Biochemist: The target is an EF-hand domain pair-containing protein from Trepomonas sp. PC1: MFQKPNYEQCQKVFAQLDQDNSKLLDINEVALAFKLLGVKLGYDELEGILQIVDQDGNNQLDIDEFMHMVYICQNTKQNDLALLLFLAADKDFSGLVDPSELHNIFIKMDAEISQQEANDLASKISGTKDGLINYEQFKEMLKEIMD

The starting design is a 94-residue minibinder: SLEKFKKRALKRLSKFEKLVKNSPEGRELARKAREAIENAKSPREAYEKVKEKEEEAVAEAKQKGEPLPFSFLLFGLFVAALYFIAKAAERENQ

Predicted complex (target, then binder):
Amino acid sequence: MFQKPNYEQCQKVFAQLDQDNSKLLDINEVALAFKLLGVKLGYDELEGILQIVDQDGNNQLDIDEFMHMVYICQNTKQNDLALLLFLAADKDFSGLVDPSELHNIFIKMDAEISQQEANDLASKISGTKDGLINYEQFKEMLKEIMD
Amino acid sequence: SLEKFKKRALKRLSKFEKLVKNSPEGRELARKAREAIENAKSPREAYEKVKEKEEEAVAEAKQKGEPLPFSFLLFGLFVAALYFIAKAAERENQ
């Protein structure tokens, strides 16, 4: 049910701002890109979301990370942490989170959980071998863990 | 160890403080969280007090009919991290 980013539009804007053809945008270029795409986001919001998305911590985004930011900003709702975390985990915009993505989000929350523990949790929650979790399952999982 | 927990919790809180330096509501939550952590007598007490401050702030905003500030969402992320930090500290004592 989530809106997917328009790849062609995102690629055009990314290429326009990537003047040195490095295939990377810094945070200032990302902010400008969002203005060009009509995505309304305050600078503090952008920095906050970037802390979740930026896996390497280098404050530079490739096209995939940039589109992921667009995906998050298009679909997030005011003060819905579970939704923000789910969108941040859903790197391929499928509306499903796999066990590797689940593990990464827990690490971002300072949880001491192994990949195998995340695999087991994902299988338990989804009831499937591939461990793919939808948003409602993810939201319920967070409620149960943090009660 | 309580002192190890406080050091880790306050380090994580500093990340939140940087993100909300331009948000009066965020800075006030950070101040209350810092005080609660520094005065706590256990990791569990620290988490419960910080969570209480979050709930109070959310309730106050809802009573006024105001939309919740984005800094509250970022604070929620900190509260989630604090939960796991406190839980890890409790495991070390068992």

How does it sit?

Structural biologist: All structures and binding effects here come from computation, not measurement. The binder's fourth helix supplies most of the interface, laying Leu73, Leu77, Tyr83 and Phe84 against a largely hydrophobic target surface that includes Ile52, Leu81, Phe106, Met109 and Ile145. From the binder's first helix, Arg8 and Arg12 form salt bridges with target Glu112 and Asp110, respectively.

Biochemist: What does p.Ile85Ala do in the binder's fourth helix?

Structural biologist: It is predicted to destabilize the complex greatly. Ile85 rests against target Asp110, and alanine may be too short to supply that packing, though the mutant cannot be placed reliably. The starting design remains the baseline.

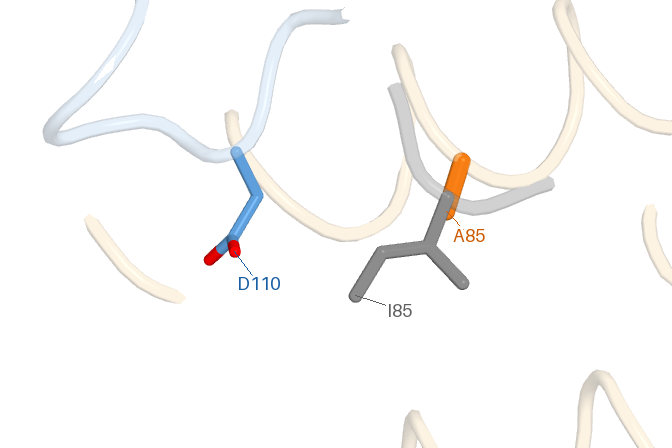
The p.Ile85Ala mutant is laid onto the earlier pose, with the old side chain gray, the new one orange and target Asp110 blue. Each close-up shows one of several predicted models, with close polar atoms joined by dashes; the text follows the consensus of the predictions, so the two can differ.

Biochemist: And p.Ala81Ser, one turn away?

Structural biologist: Predicted affinity is much higher. Alanine simply touches target Asp110, whereas serine also hydrogen-bonds to it and to the backbone of target Met109. The small hydroxyl probably satisfies these polar groups well enough to outweigh a lost bond from binder Arg8 to the Asp110 backbone. This mutant becomes the baseline.

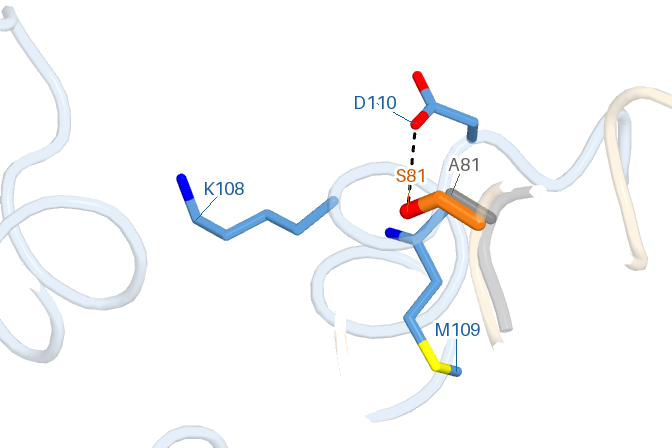
The p.Ala81Ser site is shown with target Lys108, Met109 and Asp110.

Biochemist: What about p.Gln63Ala in the third helix?

Structural biologist: Predicted affinity is about the same. Neither side chain makes lasting contact with the target, and glutamine stays.

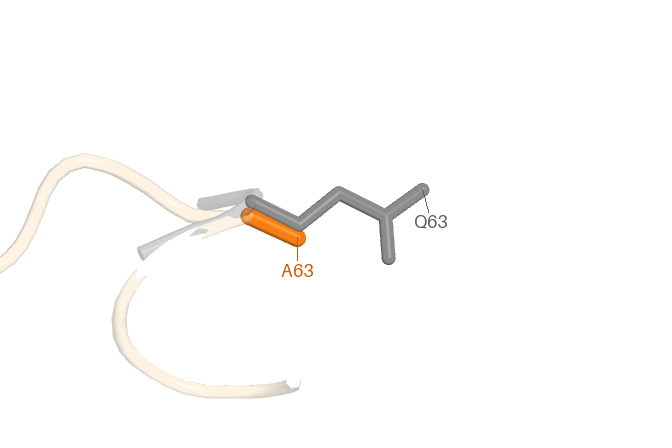
Around p.Gln63Ala, no target residue is close enough to draw.

Biochemist: How does p.Phe84Met fare in the fourth helix?

Structural biologist: Predicted affinity is far lower, so phenylalanine stays. Its ring nestles among target Phe106, Met109, Ala111 and Ile145. Flexible methionine may be a poor substitute for that broad, rigid surface, but the mutant has no dependable docked arrangement to inspect.

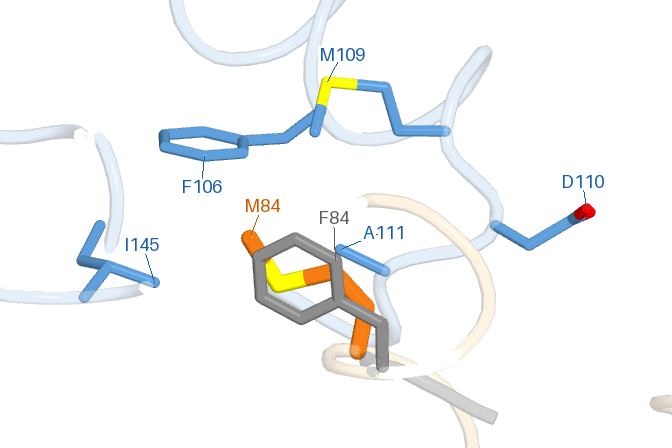
The p.Phe84Met site appears with target Phe106, Met109, Asp110, Ala111 and Ile145.

Biochemist: And p.Leu68Pro, in the loop before that helix?

Structural biologist: It leaves predicted stability essentially unchanged. Both residues lean on target Asn79, and a new contact between binder Ala80 and target Met109 brings no evident benefit. The baseline holds.

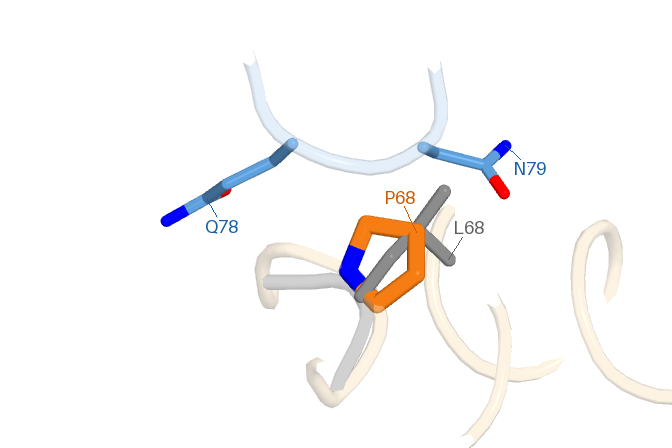
Target Gln78 and Asn79 are drawn beside p.Leu68Pro.

Biochemist: Suppose p.Lys18Tyr, p.Leu68Pro and p.Ala80Ile come together?

Structural biologist: The trio is predicted to stabilize the complex, and all three enter the baseline. In the first helix, Tyr18 packs against and hydrogen-bonds to target Glu47, where lysine had no regular partner. Pro68 still touches target Asn79 and adds a backbone hydrogen bond to target Gln78. In the fourth helix, Ala80 reached only target Met146, while Ile80 also reaches target Leu81 and Met109. Fuller hydrophobic packing plausibly helps, but no single replacement can take the credit.

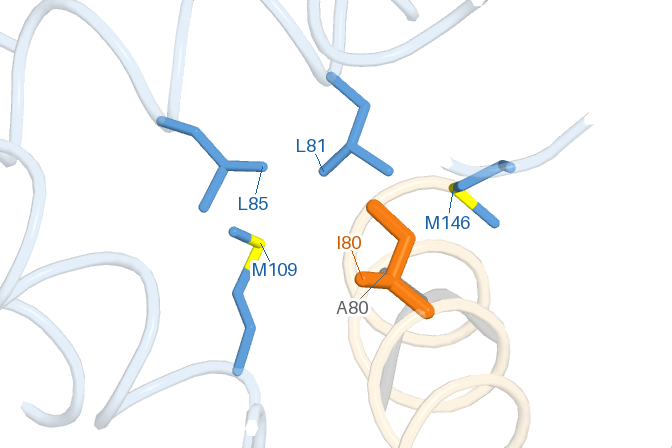
The p.Ala80Ile site is shown with target Leu81, Leu85, Met109 and Met146.

Biochemist: What follows from p.Arg12Ala, p.Lys21Glu and p.Tyr83Trp?

Structural biologist: Together they are predicted to destabilize the complex severely, and none is kept. Ala12 gives up arginine's salt bridge to target Asp110 and its hydrogen bond to the backbone of target Lys108. Glu21, in a loop, loses lysine's salt bridge to target Glu47, and binder Tyr18 loses its hydrogen bond there too. Trp83 still covers target Ile145 and Met146, but lacks tyrosine's bond to the Ile145 backbone. The polar losses probably add up, though their shares cannot be separated.

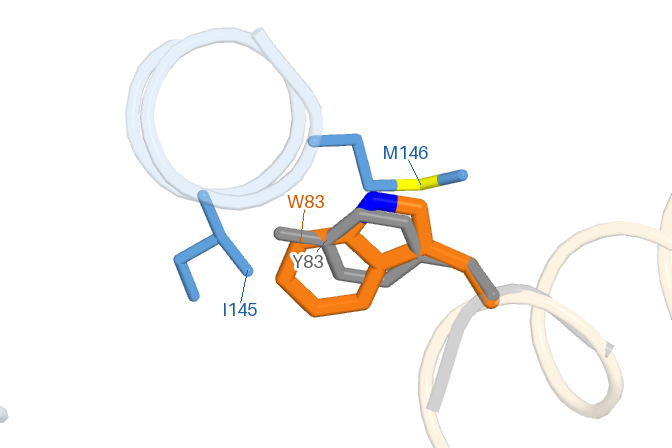
Target Ile145 and Met146 are drawn beside p.Tyr83Trp.

Biochemist: And p.Asn22Asp with p.Pro68Leu and p.Ile80Ala?

Structural biologist: Predicted affinity is lower, so the baseline stands. Binder loop residue Asn22 hydrogen-bonds to target Asp44, whereas aspartate brings two negative charges together. Ala80 retains only target Met146, while Leu68 adds a backbone hydrogen bond to target Asn79. Repulsion, thinner packing or both could be responsible.

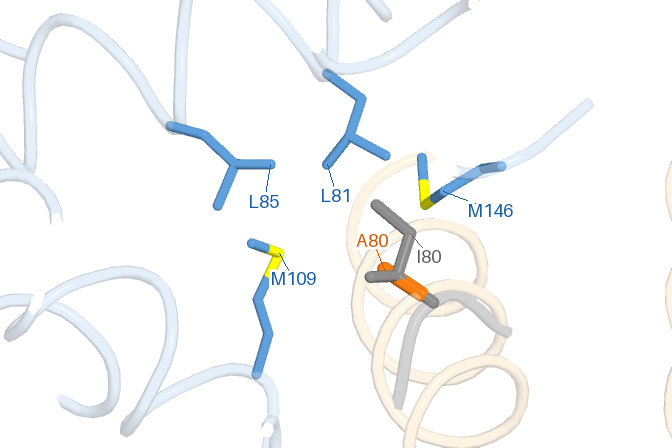
The p.Ile80Ala site appears with target Leu81, Leu85, Met109 and Met146.

Biochemist: What does p.Leu77Tyr do in the fourth helix?

Structural biologist: This replacement is predicted to stabilize the complex and joins the baseline. Tyrosine preserves leucine's contacts with target Ile52, Leu81 and Leu85 and adds a hydrogen bond to the backbone of target Lys108. It seems to suit a hydrophobic patch with a polar group within reach.

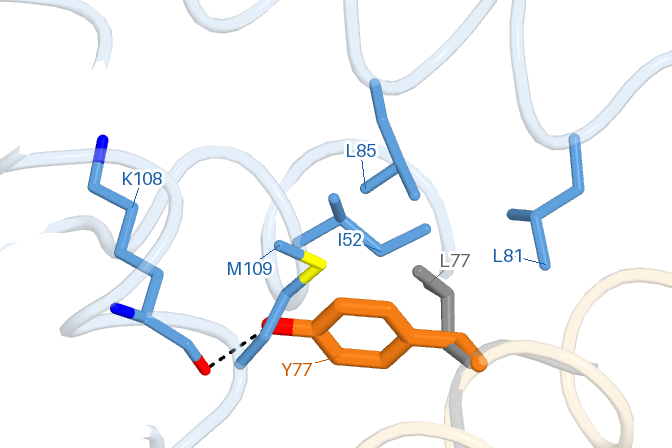
The p.Leu77Tyr site is shown with target Ile52, Leu81, Leu85, Lys108 and Met109.

Biochemist: How about p.Lys21Arg?

Structural biologist: Predicted affinity hardly moves. Lys21 only grazes target Glu47 in this baseline, and arginine makes a salt bridge with it, perhaps offset by the cost of shedding water. Lysine stays.

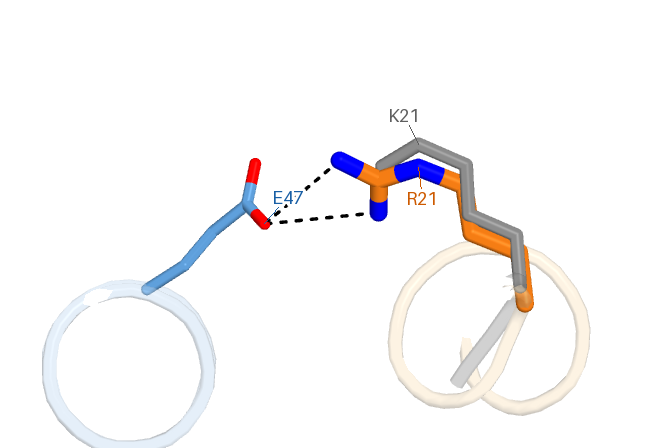
Target Glu47 is drawn beside p.Lys21Arg.

Biochemist: And p.Phe84Ala?

Structural biologist: Predicted affinity is lower, and the mutant is set aside. Alanine touches only target Asp110, losing target Phe106, Met109, Ala111 and Ile145. A new backbone hydrogen bond from binder Pro68 to target Asn79 and a salt bridge from binder Arg91 to target Glu112 do not make up the difference. Taken with the methionine mutant, this suggests that the ring's shape matters.

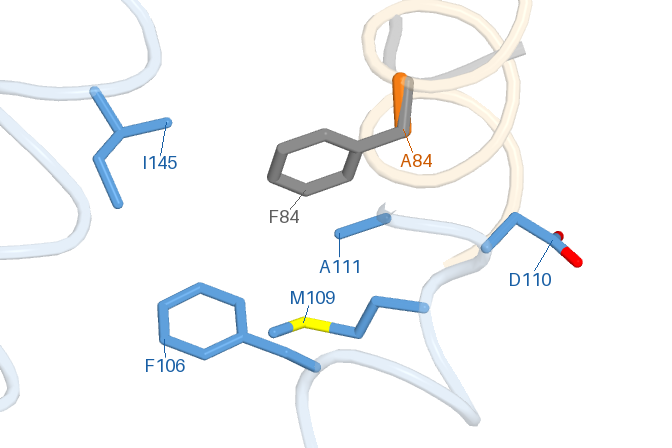
The p.Phe84Ala site appears with target Phe106, Met109, Asp110, Ala111 and Ile145.

Biochemist: What about p.Lys62Glu in the third helix?

Structural biologist: The charge reversal is predicted to be roughly neutral and is not adopted. Neither residue engages the target, although binder Tyr77 loses touch with target Leu81.

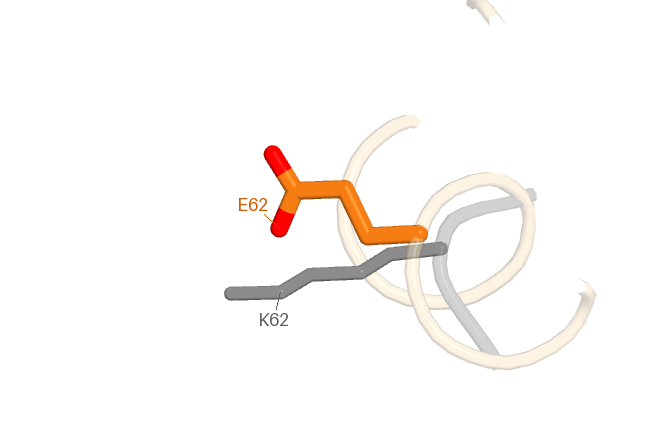
The p.Lys62Glu site has no target residue near enough to show.

Biochemist: And p.Asn39Lys in the second helix?

Structural biologist: Predicted affinity stays level, with neither side chain holding a target contact. Asparagine remains.

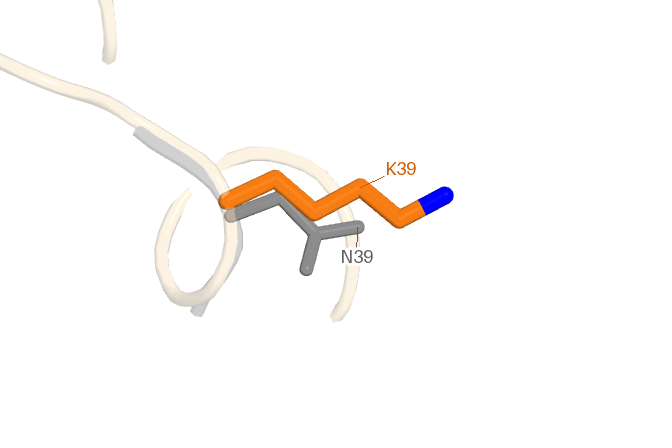
No target residue lies within drawing range of p.Asn39Lys.

Biochemist: What does p.Ala36Ile do in that same helix?

Structural biologist: It makes no appreciable difference to predicted stability. Like alanine, the bulkier isoleucine finds no lasting partner on the target, and the baseline is unchanged.

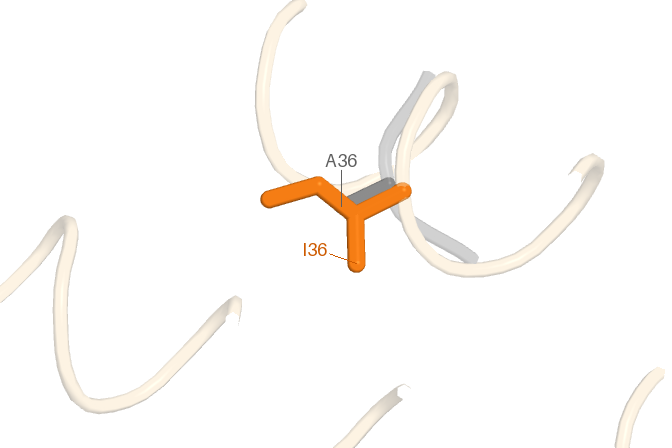
The p.Ala36Ile site is shown with no target residue nearby.

Biochemist: And p.Lys7Arg in the first helix?

Structural biologist: Predicted affinity is similar, so lysine stays. Although neighbouring binder Arg8 reaches the target, neither residue here does so consistently.

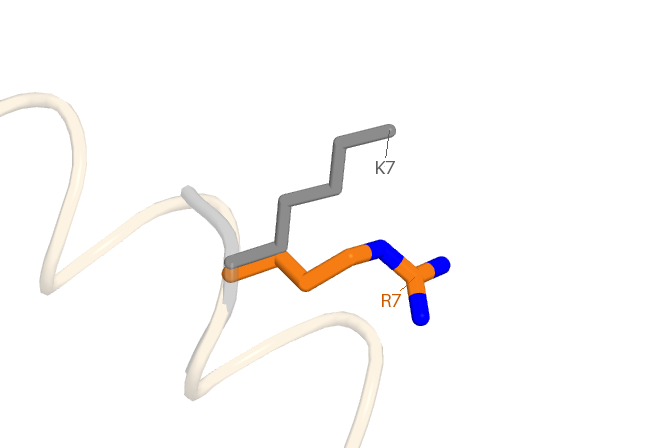
The view of p.Lys7Arg has no target residue close enough to include.

Biochemist: How does p.Tyr18Phe fare?

Structural biologist: Predicted affinity is about unchanged. Phenylalanine loses the hydrogen bond to target Glu47 and scarcely brushes it, while binder Arg12 loses its bond to the backbone of target Lys108. Those bonds therefore appear dispensable here, though the baseline keeps tyrosine.

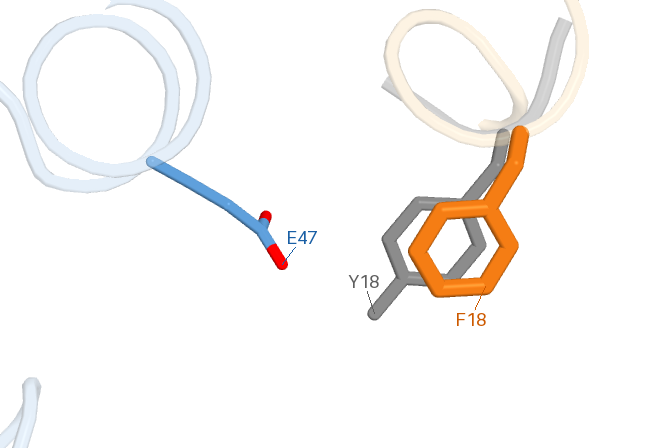
Target Glu47 is drawn beside p.Tyr18Phe.

Biochemist: And p.Phe70Lys, early in the fourth helix?

Structural biologist: It is predicted to destabilize the complex and is not kept. Phe70 lies against target Glu45 and Ile49. Lysine still touches Glu45 and gains a salt bridge to it, but loses Ile49, and binder Tyr18 stops packing against target Glu47. The charge pair apparently cannot repay the lost packing.

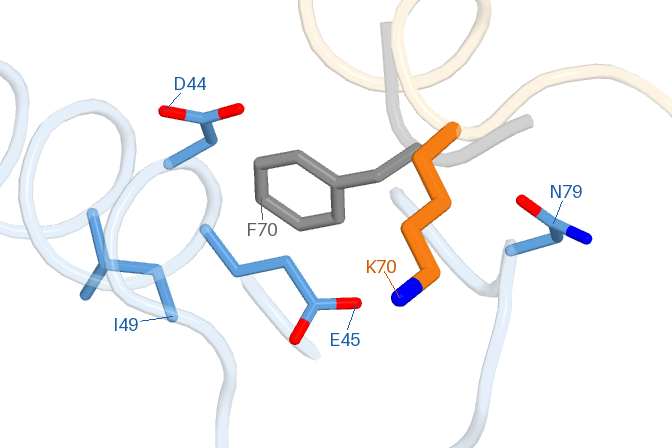
The p.Phe70Lys site appears with target Asp44, Glu45, Ile49 and Asn79.

Biochemist: Which design comes out best overall?

Structural biologist: The one carrying p.Lys18Tyr, p.Leu68Pro, p.Leu77Tyr, p.Ala80Ile and p.Ala81Ser, whose predicted affinity is much higher than the starting design's. Its sequence is: SLEKFKKRALKRLSKFEYLVKNSPEGRELARKAREAIENAKSPREAYEKVKEKEEEAVAEAKQKGEPPPFSFLLFGYFVISLYFIAKAAERENQ

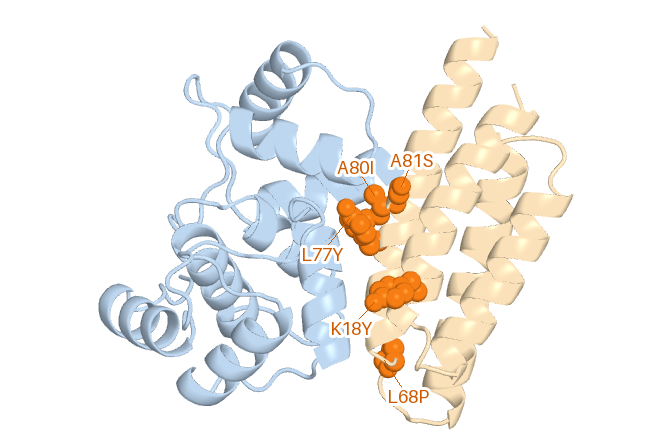
The whole final complex shows the target in pale blue and the binder in pale orange, with side chains that differ from the start as orange spheres.

Biochemist: So what does this target want from a binder?

Structural biologist: The predictions favor a hydrophobic fourth helix with well-placed hydroxyls. Binder Phe84 supplies a ring for the patch around target Phe106 and Ile145, and binder Phe70 covers target Ile49. Binder Ser81 and Tyr77 each help as single replacements, probably through hydrogen bonds to the target's stretch from Lys108 to Asp110. Support for the binder's hydrophobic Ile80, positive Arg12, and hydrogen-bonding Tyr83 and Asn22 is less direct, coming from combined replacements.

The predictions argue against trimming binder Ile85, removing the rings of Phe70 or Phe84 and, more tentatively, placing acidic residues near target Asp44 and Glu47. They offer little reward for changes away from the interface, or for an extra salt bridge alone.